# Residue replacements in a nanobody against S-adenosylmethionine tRNA ribosyltransferase

The target is an S-adenosylmethionine tRNA ribosyltransferase from Actinomycetes, and the sequence used may represent a single domain. The site comprises its N-terminus and nearby helical surfaces, where acidic side chains lie among leucines and alanines.

Target sequence: MGLGEEIVDKLAARKPESSICPSDVARDHGDDWRDLMDDVRAAAAELAAAGTVIITQGDREVDMAAAKGPIRIRRGPKWQD

Starting nanobody sequence: QVQLVESGGGLVQPGGSLRLSCAASRSIRIFLSMGWYRQAPGKERESVASHTFLRPIEYADSVKGRFTISRDNAKNTVYLQMNSLKPEDTAVYYCTTKRWSSKTPSWGQGTQVTVSS

The two are predicted to dock like this:
Amino acid sequence: MGLGEEIVDKLAARKPESSICPSDVARDHGDDWRDLMDDVRAAAAELAAAGTVIITQGDREVDMAAAKGPIRIRRGPKWQD
Amino acid sequence: QVQLVESGGGLVQPGGSLRLSCAASRSIRIFLSMGWYRQAPGKERESVASHTFLRPIEYADSVKGRFTISRDNAKNTVYLQMNSLKPEDTAVYYCTTKRWSSKTPSWGQGTQVTVSS
């Protein structure tokens, strides 16, 4: 519910080519934000499945389930203005 | 684990209204889905209202147009507004949630709603 909308809102507030990381969303939730990282990653994966965002590492689009290490979240092909 | 506590149940006449509340011990922003189930005596537990991210809100046919699920993120609370109540709505109502990172839903203890003349 809220985390998926927060990812979208964060990206919408930036230029279309911009990216965010999961901690950019999680940190809005206070001092225990690290506990939310798996929730934010799961929300990003659901948005990616819908085409609303894509998950990247460097210049490559990656599958969240197969990704190792830090990822970035970007607007996807089905992004709605 | 997320703890859920329902309140707002009670005895009400047919045609009346109640608003159920479900207070969560964690921010409700972490939920992939939220919902209300009910169980009447001698019957199986049934879904009443549910909302999963990127899906339409779903209501049981028997409550469509009368019940509304909603949330208040600032209060970490999920609501069920129940209007035009009927005797067949008599049941224990349970709140349930599933956070994004978990396969197992959390359940409240339930609140009794009794609709009687």

All structures and outcomes here come from computational prediction, not from experiment. Numbering is sequential along each chain and follows no antibody scheme. Each variant carries one replacement in the nanobody and is compared with the baseline, the best design up to that point.

In the starting model, the nanobody's CDR1 and CDR2 loops gather around target Met1, while CDR3 lies along the helix bearing target Asp39.

## Ser101 to Gly

Replacing Ser101 with Gly is predicted to be severely damaging. This CDR3 serine rests against target Asp38 and Asp39, hydrogen bonding to the latter through both backbone and side chain. The variant cannot be placed reliably on the target. Glycine removes the hydroxyl and loosens the backbone, and either effect could be responsible.

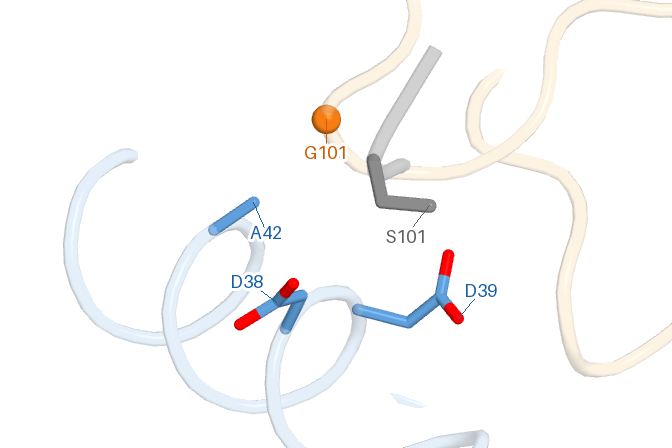
Ser101 to Gly, overlaid on the earlier pose near target Asp38, Asp39 and Ala42, with the old side chain gray, the new residue orange and the target blue. Dashes in these pictures mark polar contacts in a single prediction; the text follows the consensus of the predictions, so the two can differ.

## Thr52 to Val

Changing Thr52 to Val leaves the ranking essentially unchanged. In CDR2, threonine only grazes target Met1, and the similarly shaped valine makes no persistent contact. Nanobody Ile30 also loses contact with target Leu36. The threonine hydroxyl appears dispensable, but the baseline is kept.

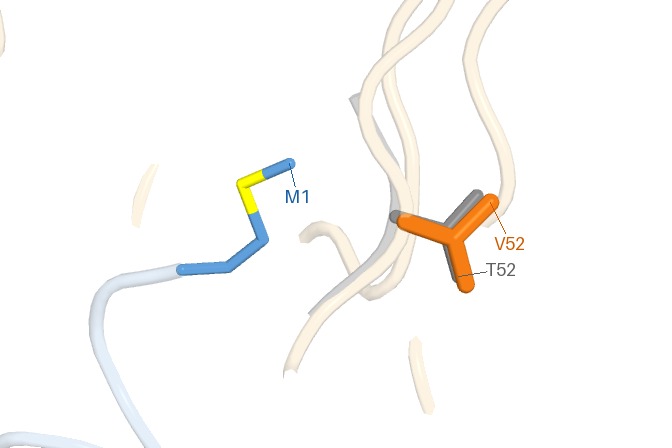
Thr52 to Val beside target Met1.

## Arg99 to Thr

The Arg99 to Thr replacement is predicted to be tolerated, with no gain, and is not adopted. The CDR3 arginine forms salt bridges with target Asp35 and Asp39, whereas threonine merely brushes Asp39. Nanobody Arg26 loses its bridge to target Asp35 as well. New packing may compensate, as nanobody Ile30, Phe53 and Trp100 reach target Asp39, Glu5 and Gly4, respectively.

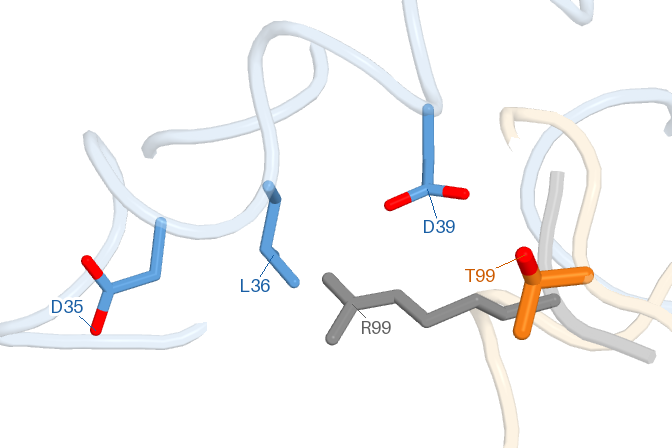
Arg99 to Thr near target Asp35, Leu36 and Asp39.

## Ser102 to Gln

With Gln in place of Ser102, the design scores level with the baseline, which stands. Neither side chain engages the target consistently from this CDR3 position. Nanobody Arg99 gains a hydrogen bond to the backbone of target Asp35, without evident benefit.

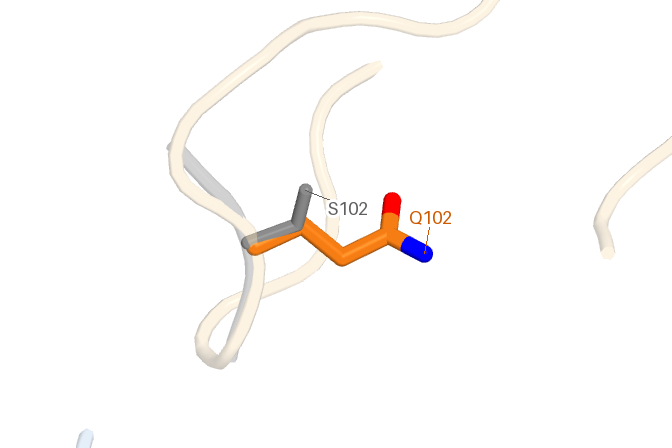
Ser102 to Gln, with no target residue close enough to draw.

## Ser27 to Met

Ser27 to Met is predicted to be harmless but no improvement, and serine stays. In CDR1, serine skims target His29, while the longer methionine packs against both His29 and Leu36. Losses may offset this: nanobody Ile30 leaves target Leu36, and nanobody Trp100 gives up its backbone hydrogen bond to target Asp39.

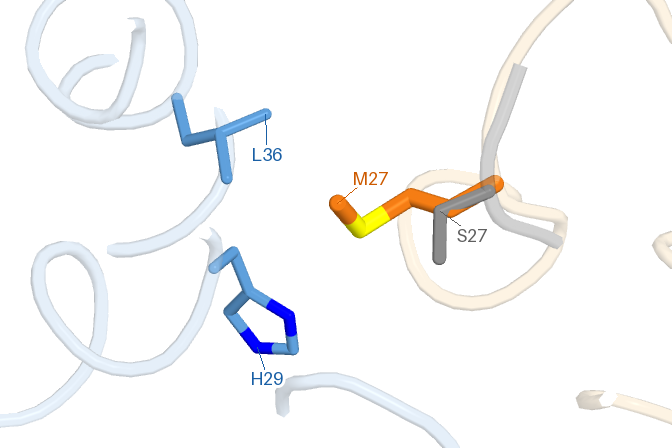
Ser27 to Met beside target His29 and Leu36.

## Phe53 to Lys

Substituting Lys for Phe53 is predicted to weaken binding greatly. The CDR2 ring lies against target Met1, Gly4 and Leu47, and the lysine variant yields no dependable binding geometry. Although the target is acidic, this patch is largely nonpolar and probably suits a flat hydrophobic ring better than a flexible, charged chain.

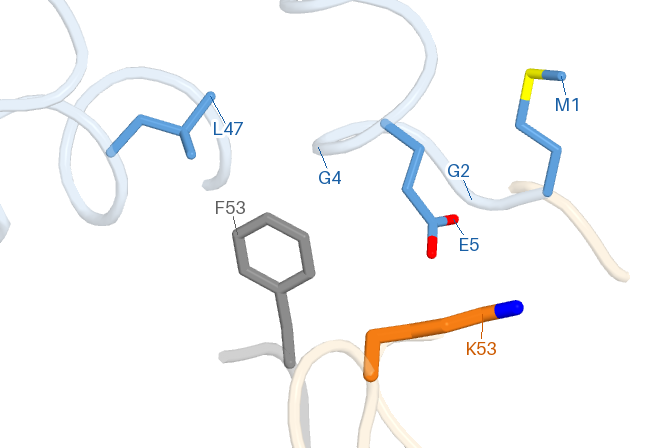
Phe53 to Lys among target Met1, Gly2, Gly4, Glu5 and Leu47.

## Arg99 to Tyr

The Arg99 to Tyr variant ranks far lower than the baseline. Where arginine pairs with target Asp35 and Asp39, tyrosine leaves the whole arrangement uncertain. Lost charge alone is an unlikely cause, since threonine is tolerated. The bulky, rigid ring may fit poorly beside the aspartates.

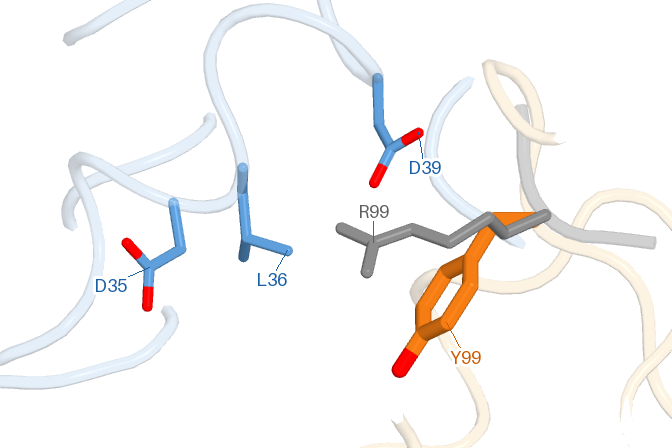
Arg99 to Tyr near target Asp35, Leu36 and Asp39.

## Arg29 to Ile

Replacing Arg29 with Ile is predicted to strengthen binding, and the variant becomes the baseline. Both CDR1 residues contact target Gly2 and His29 and make a backbone-to-backbone hydrogen bond with target Leu3. Isoleucine forfeits a salt bridge to target Glu6 but adds packing against Leu3. A compact hydrophobic group is plausibly worth more here than an ion pair that competes with water.

Elsewhere, nanobody Arg99 trades its bridge with target Asp35 for a hydrogen bond to that residue's backbone, and nanobody Trp100 reaches target Gly4 but loses its hydrogen bond to target Asp39. Similar shifts accompany Ser27 to Met, so they probably do not explain the gain.

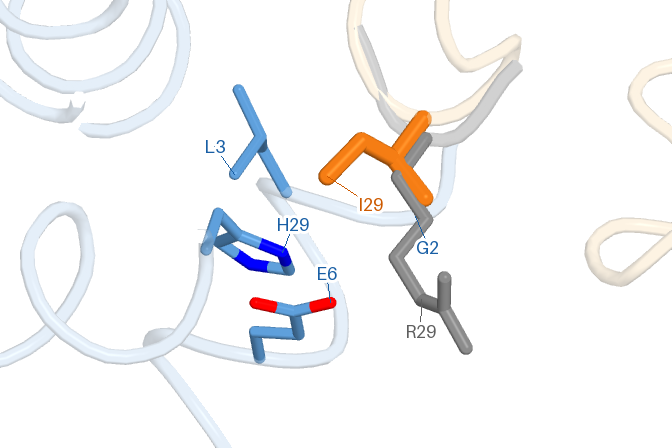
Arg29 to Ile among target Gly2, Leu3, Glu6 and His29.

## Phe53 to Tyr

Phe53 to Tyr scores below the baseline and is set aside. Tyrosine keeps the ring's contacts with target Gly4 and Leu47 and also meets target Met1, but nanobody Arg99 loses its hydrogen bond to target Asp35 and its packing against Asp39. The added hydroxyl finds no hydrogen-bond partner on the target and may be costly to bury.

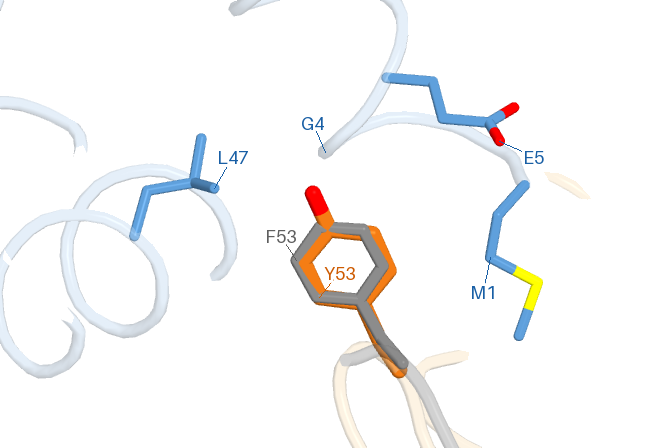
Phe53 to Tyr among target Met1, Gly4, Glu5 and Leu47.

## Arg26 to Gly

Exchanging Arg26 for Gly is predicted to be very harmful. The CDR1 arginine forms a salt bridge with target Asp35, and with glycine the prediction settles on no credible complex. That bridge also disappears in the tolerated Arg99 to Thr variant, so added loop flexibility may be the larger problem.

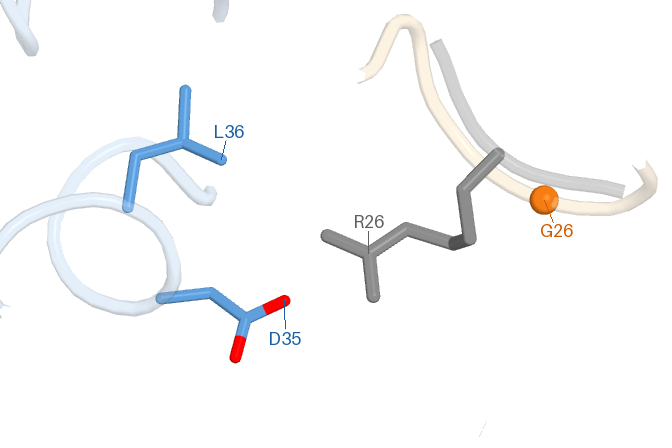
Arg26 to Gly, overlaid on the earlier pose near target Asp35 and Leu36.

## Leu32 to Phe

Leu32 to Phe is predicted to be advantageous and is carried forward alongside Ile29. Leucine makes no lasting contact from this CDR1 position, whereas phenylalanine reaches target Glu46. The larger ring probably covers the nonpolar stem of the glutamate, extending the interface with no loss elsewhere.

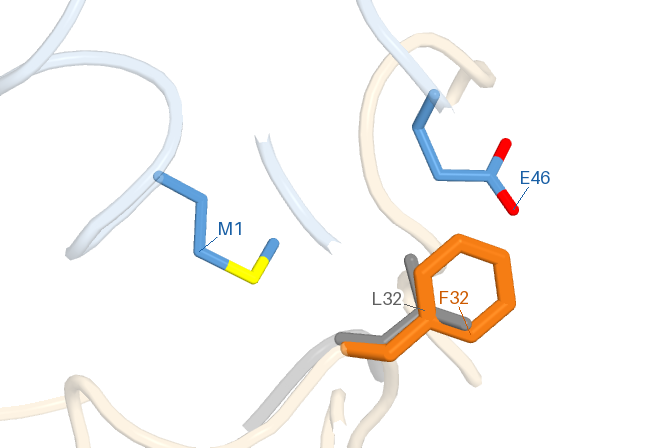
Leu32 to Phe near target Met1 and Glu46.

## Phe31 to Tyr

With Tyr replacing Phe31, the design scores far below the baseline and is discarded. Phenylalanine by now contacts target Met1 only lightly. Tyrosine loses even that, and nanobody Met34 also parts from target Met1. These small changes do not account for so large a drop, though the hydroxyl might disturb the packing of CDR1 itself.

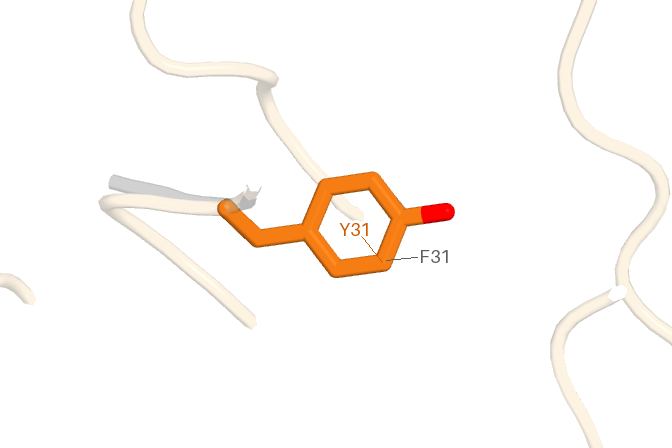
Phe31 to Tyr, with no target residue within drawing range.

## Arg26 to Pro

Changing Arg26 to Pro has no appreciable effect on rank, and the baseline is retained. In this baseline, arginine only skirts target Asp35 and Leu36, and proline has no stable contact. Proline restricts the backbone whereas glycine frees it, so the contrast suggests that loop shape matters more here than charge.

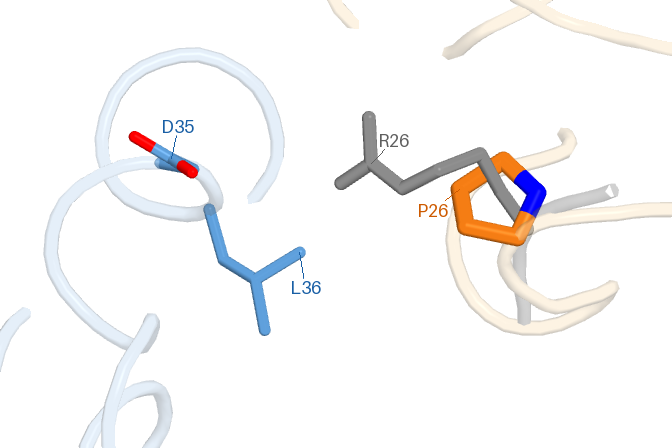
Arg26 to Pro near target Asp35 and Leu36.

## Arg99 to Tyr, with Ile29 and Phe32 present

On the current baseline, Arg99 to Tyr is again predicted to be highly damaging. Arginine now hydrogen bonds to the backbone of target Asp35 and lies against target Asp39, forming a salt bridge with it. Tyrosine once more gives no trustworthy placement, suggesting a local mismatch that the CDR1 changes cannot offset.

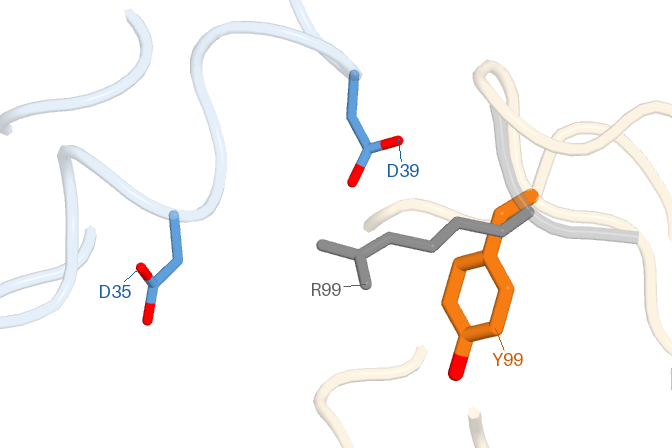
Arg99 to Tyr beside target Asp35 and Asp39.

## Trp100 to Tyr

The Trp100 to Tyr variant ranks higher and takes over as the baseline. In CDR3, tryptophan spans target Leu3, Gly4, Asp39, Ala42, Ala43 and Glu46. Tyrosine keeps the packing against Leu3, Asp39 and both alanines, and hydrogen bonds to the Gly4 backbone. The smaller ring may sit more comfortably on this surface.

Contacts also shift around target Met1, which loses packing from nanobody Met34, His51 and Phe53 but gains a hydrogen bond from framework Asn73 to its backbone. Nanobody Phe53 picks up target Glu5.

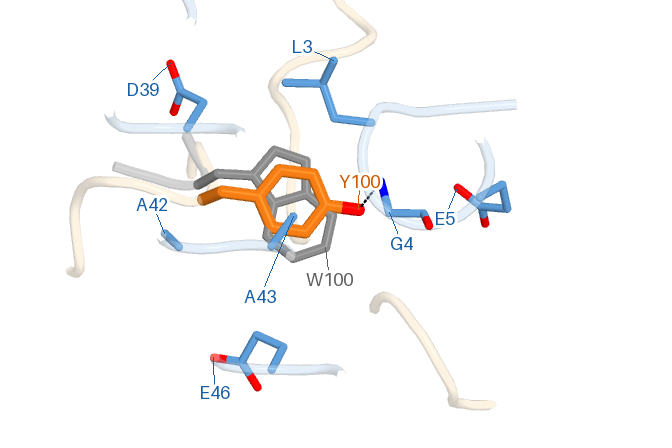
Trp100 to Tyr among target Leu3, Gly4, Glu5, Asp39, Ala42, Ala43 and Glu46.

## Phe53 to Gln

Putting Gln at Phe53 is predicted to weaken binding sharply, so phenylalanine remains. The ring covers target Gly4, Glu5, Glu46 and Leu47, but glutamine reaches only Gly2, a contact that nanobody Ile29 loses. New contacts from nanobody Leu54 to target Glu5 and from Tyr100 to target Glu46 do not compensate. Together with lysine and tyrosine, this result points to a need for a wholly nonpolar side chain.

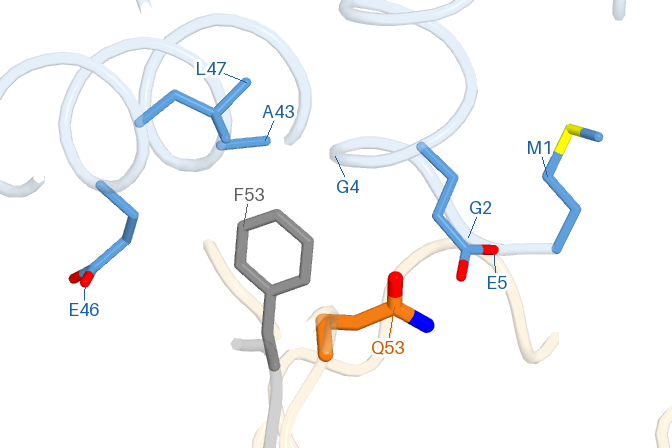
Phe53 to Gln near target Met1, Gly2, Gly4, Glu5, Ala43, Glu46 and Leu47.

## Arg26 to Tyr

Arg26 to Tyr is predicted to be tolerated, without displacing the baseline. The arginine's faint contacts with target Asp35 and Leu36 lapse, and tyrosine adds none. Since side chains as different as arginine, proline and tyrosine all serve, the glycine result more likely reflects backbone freedom.

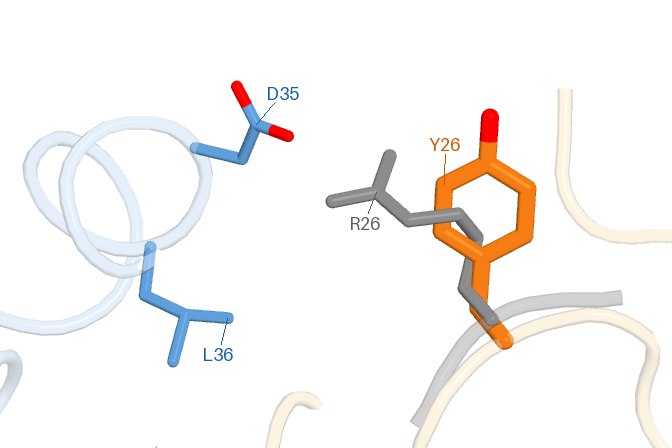
Arg26 to Tyr near target Asp35 and Leu36.

## Lys103 to Arg

Replacing Lys103 with Arg scores about even with the baseline and is not taken up. Neither residue holds a contact with the target from this CDR3 position. The positive charge is conserved, and the guanidinium group gains no salt bridge.

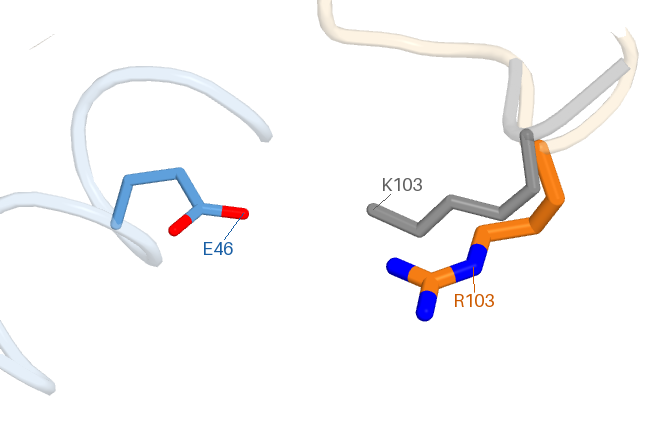
Lys103 to Arg in the vicinity of target Glu46.

## Tyr100 to Phe

Tyr100 to Phe is predicted to be neutral, and tyrosine is kept. Phenylalanine retains target Asp39, Ala42 and Ala43 and adds Glu46, while losing the Leu3 contact and the hydrogen bond to Gly4. That bond therefore seems optional, and the advantage over tryptophan more probably comes from ring size and shape.

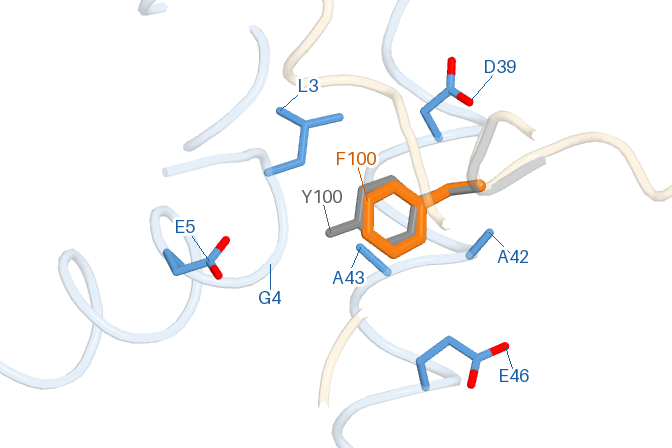
Tyr100 to Phe among target Leu3, Gly4, Glu5, Asp39, Ala42, Ala43 and Glu46.

## Final design

The best design overall combines Arg29 to Ile, Leu32 to Phe and Trp100 to Tyr. It ranks far higher than the starting nanobody, and its interface is predicted with confidence.

Final nanobody sequence: QVQLVESGGGLVQPGGSLRLSCAASRSIIIFFSMGWYRQAPGKERESVASHTFLRPIEYADSVKGRFTISRDNAKNTVYLQMNSLKPEDTAVYYCTTKRYSSKTPSWGQGTQVTVSS

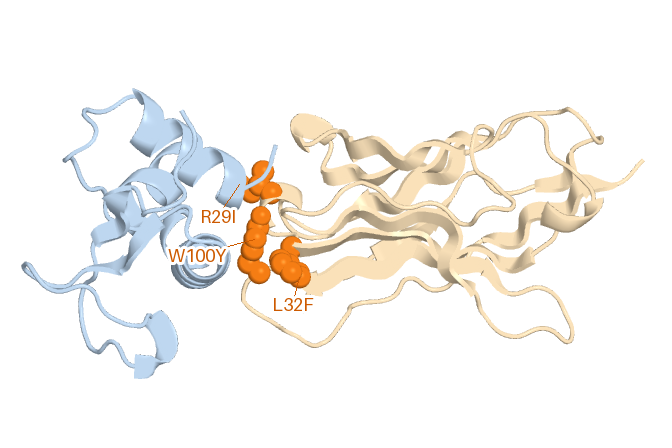
The final complex, with the target pale blue, the nanobody pale orange and the side chains that differ from the start as orange spheres.

## What the target wants from a binder

The predictions favor closely fitted hydrophobic side chains, despite the target's many acidic residues. In CDR1, Ile29 packs against target Gly2, Leu3 and His29 while its backbone bonds to Leu3, and Phe32 covers target Glu46. In CDR2, position 53 prefers phenylalanine across target Gly4, Glu5, Glu46 and Leu47. In CDR3, position 100 suits a single aromatic ring, tyrosine or phenylalanine, over target Asp39, Ala42 and Ala43.

The main polar contacts center on target Asp39. Nanobody Ser101 hydrogen bonds to it and is best preserved. Nanobody Arg99 supplies a salt bridge, although threonine scores comparably in the starting design. Nanobody Ile30, Leu54 and Asn73 complete the modelled interface at target Asp39, Leu47 and Met1, respectively, but are untested.

Nanobody positions 27, 52, 102 and 103 accept the replacements tried without benefit, and position 26 accepts proline or tyrosine. The predictions argue against glycine at 26 or 101, tyrosine at 31 or 99, and polar or charged groups at 53, even an added hydroxyl.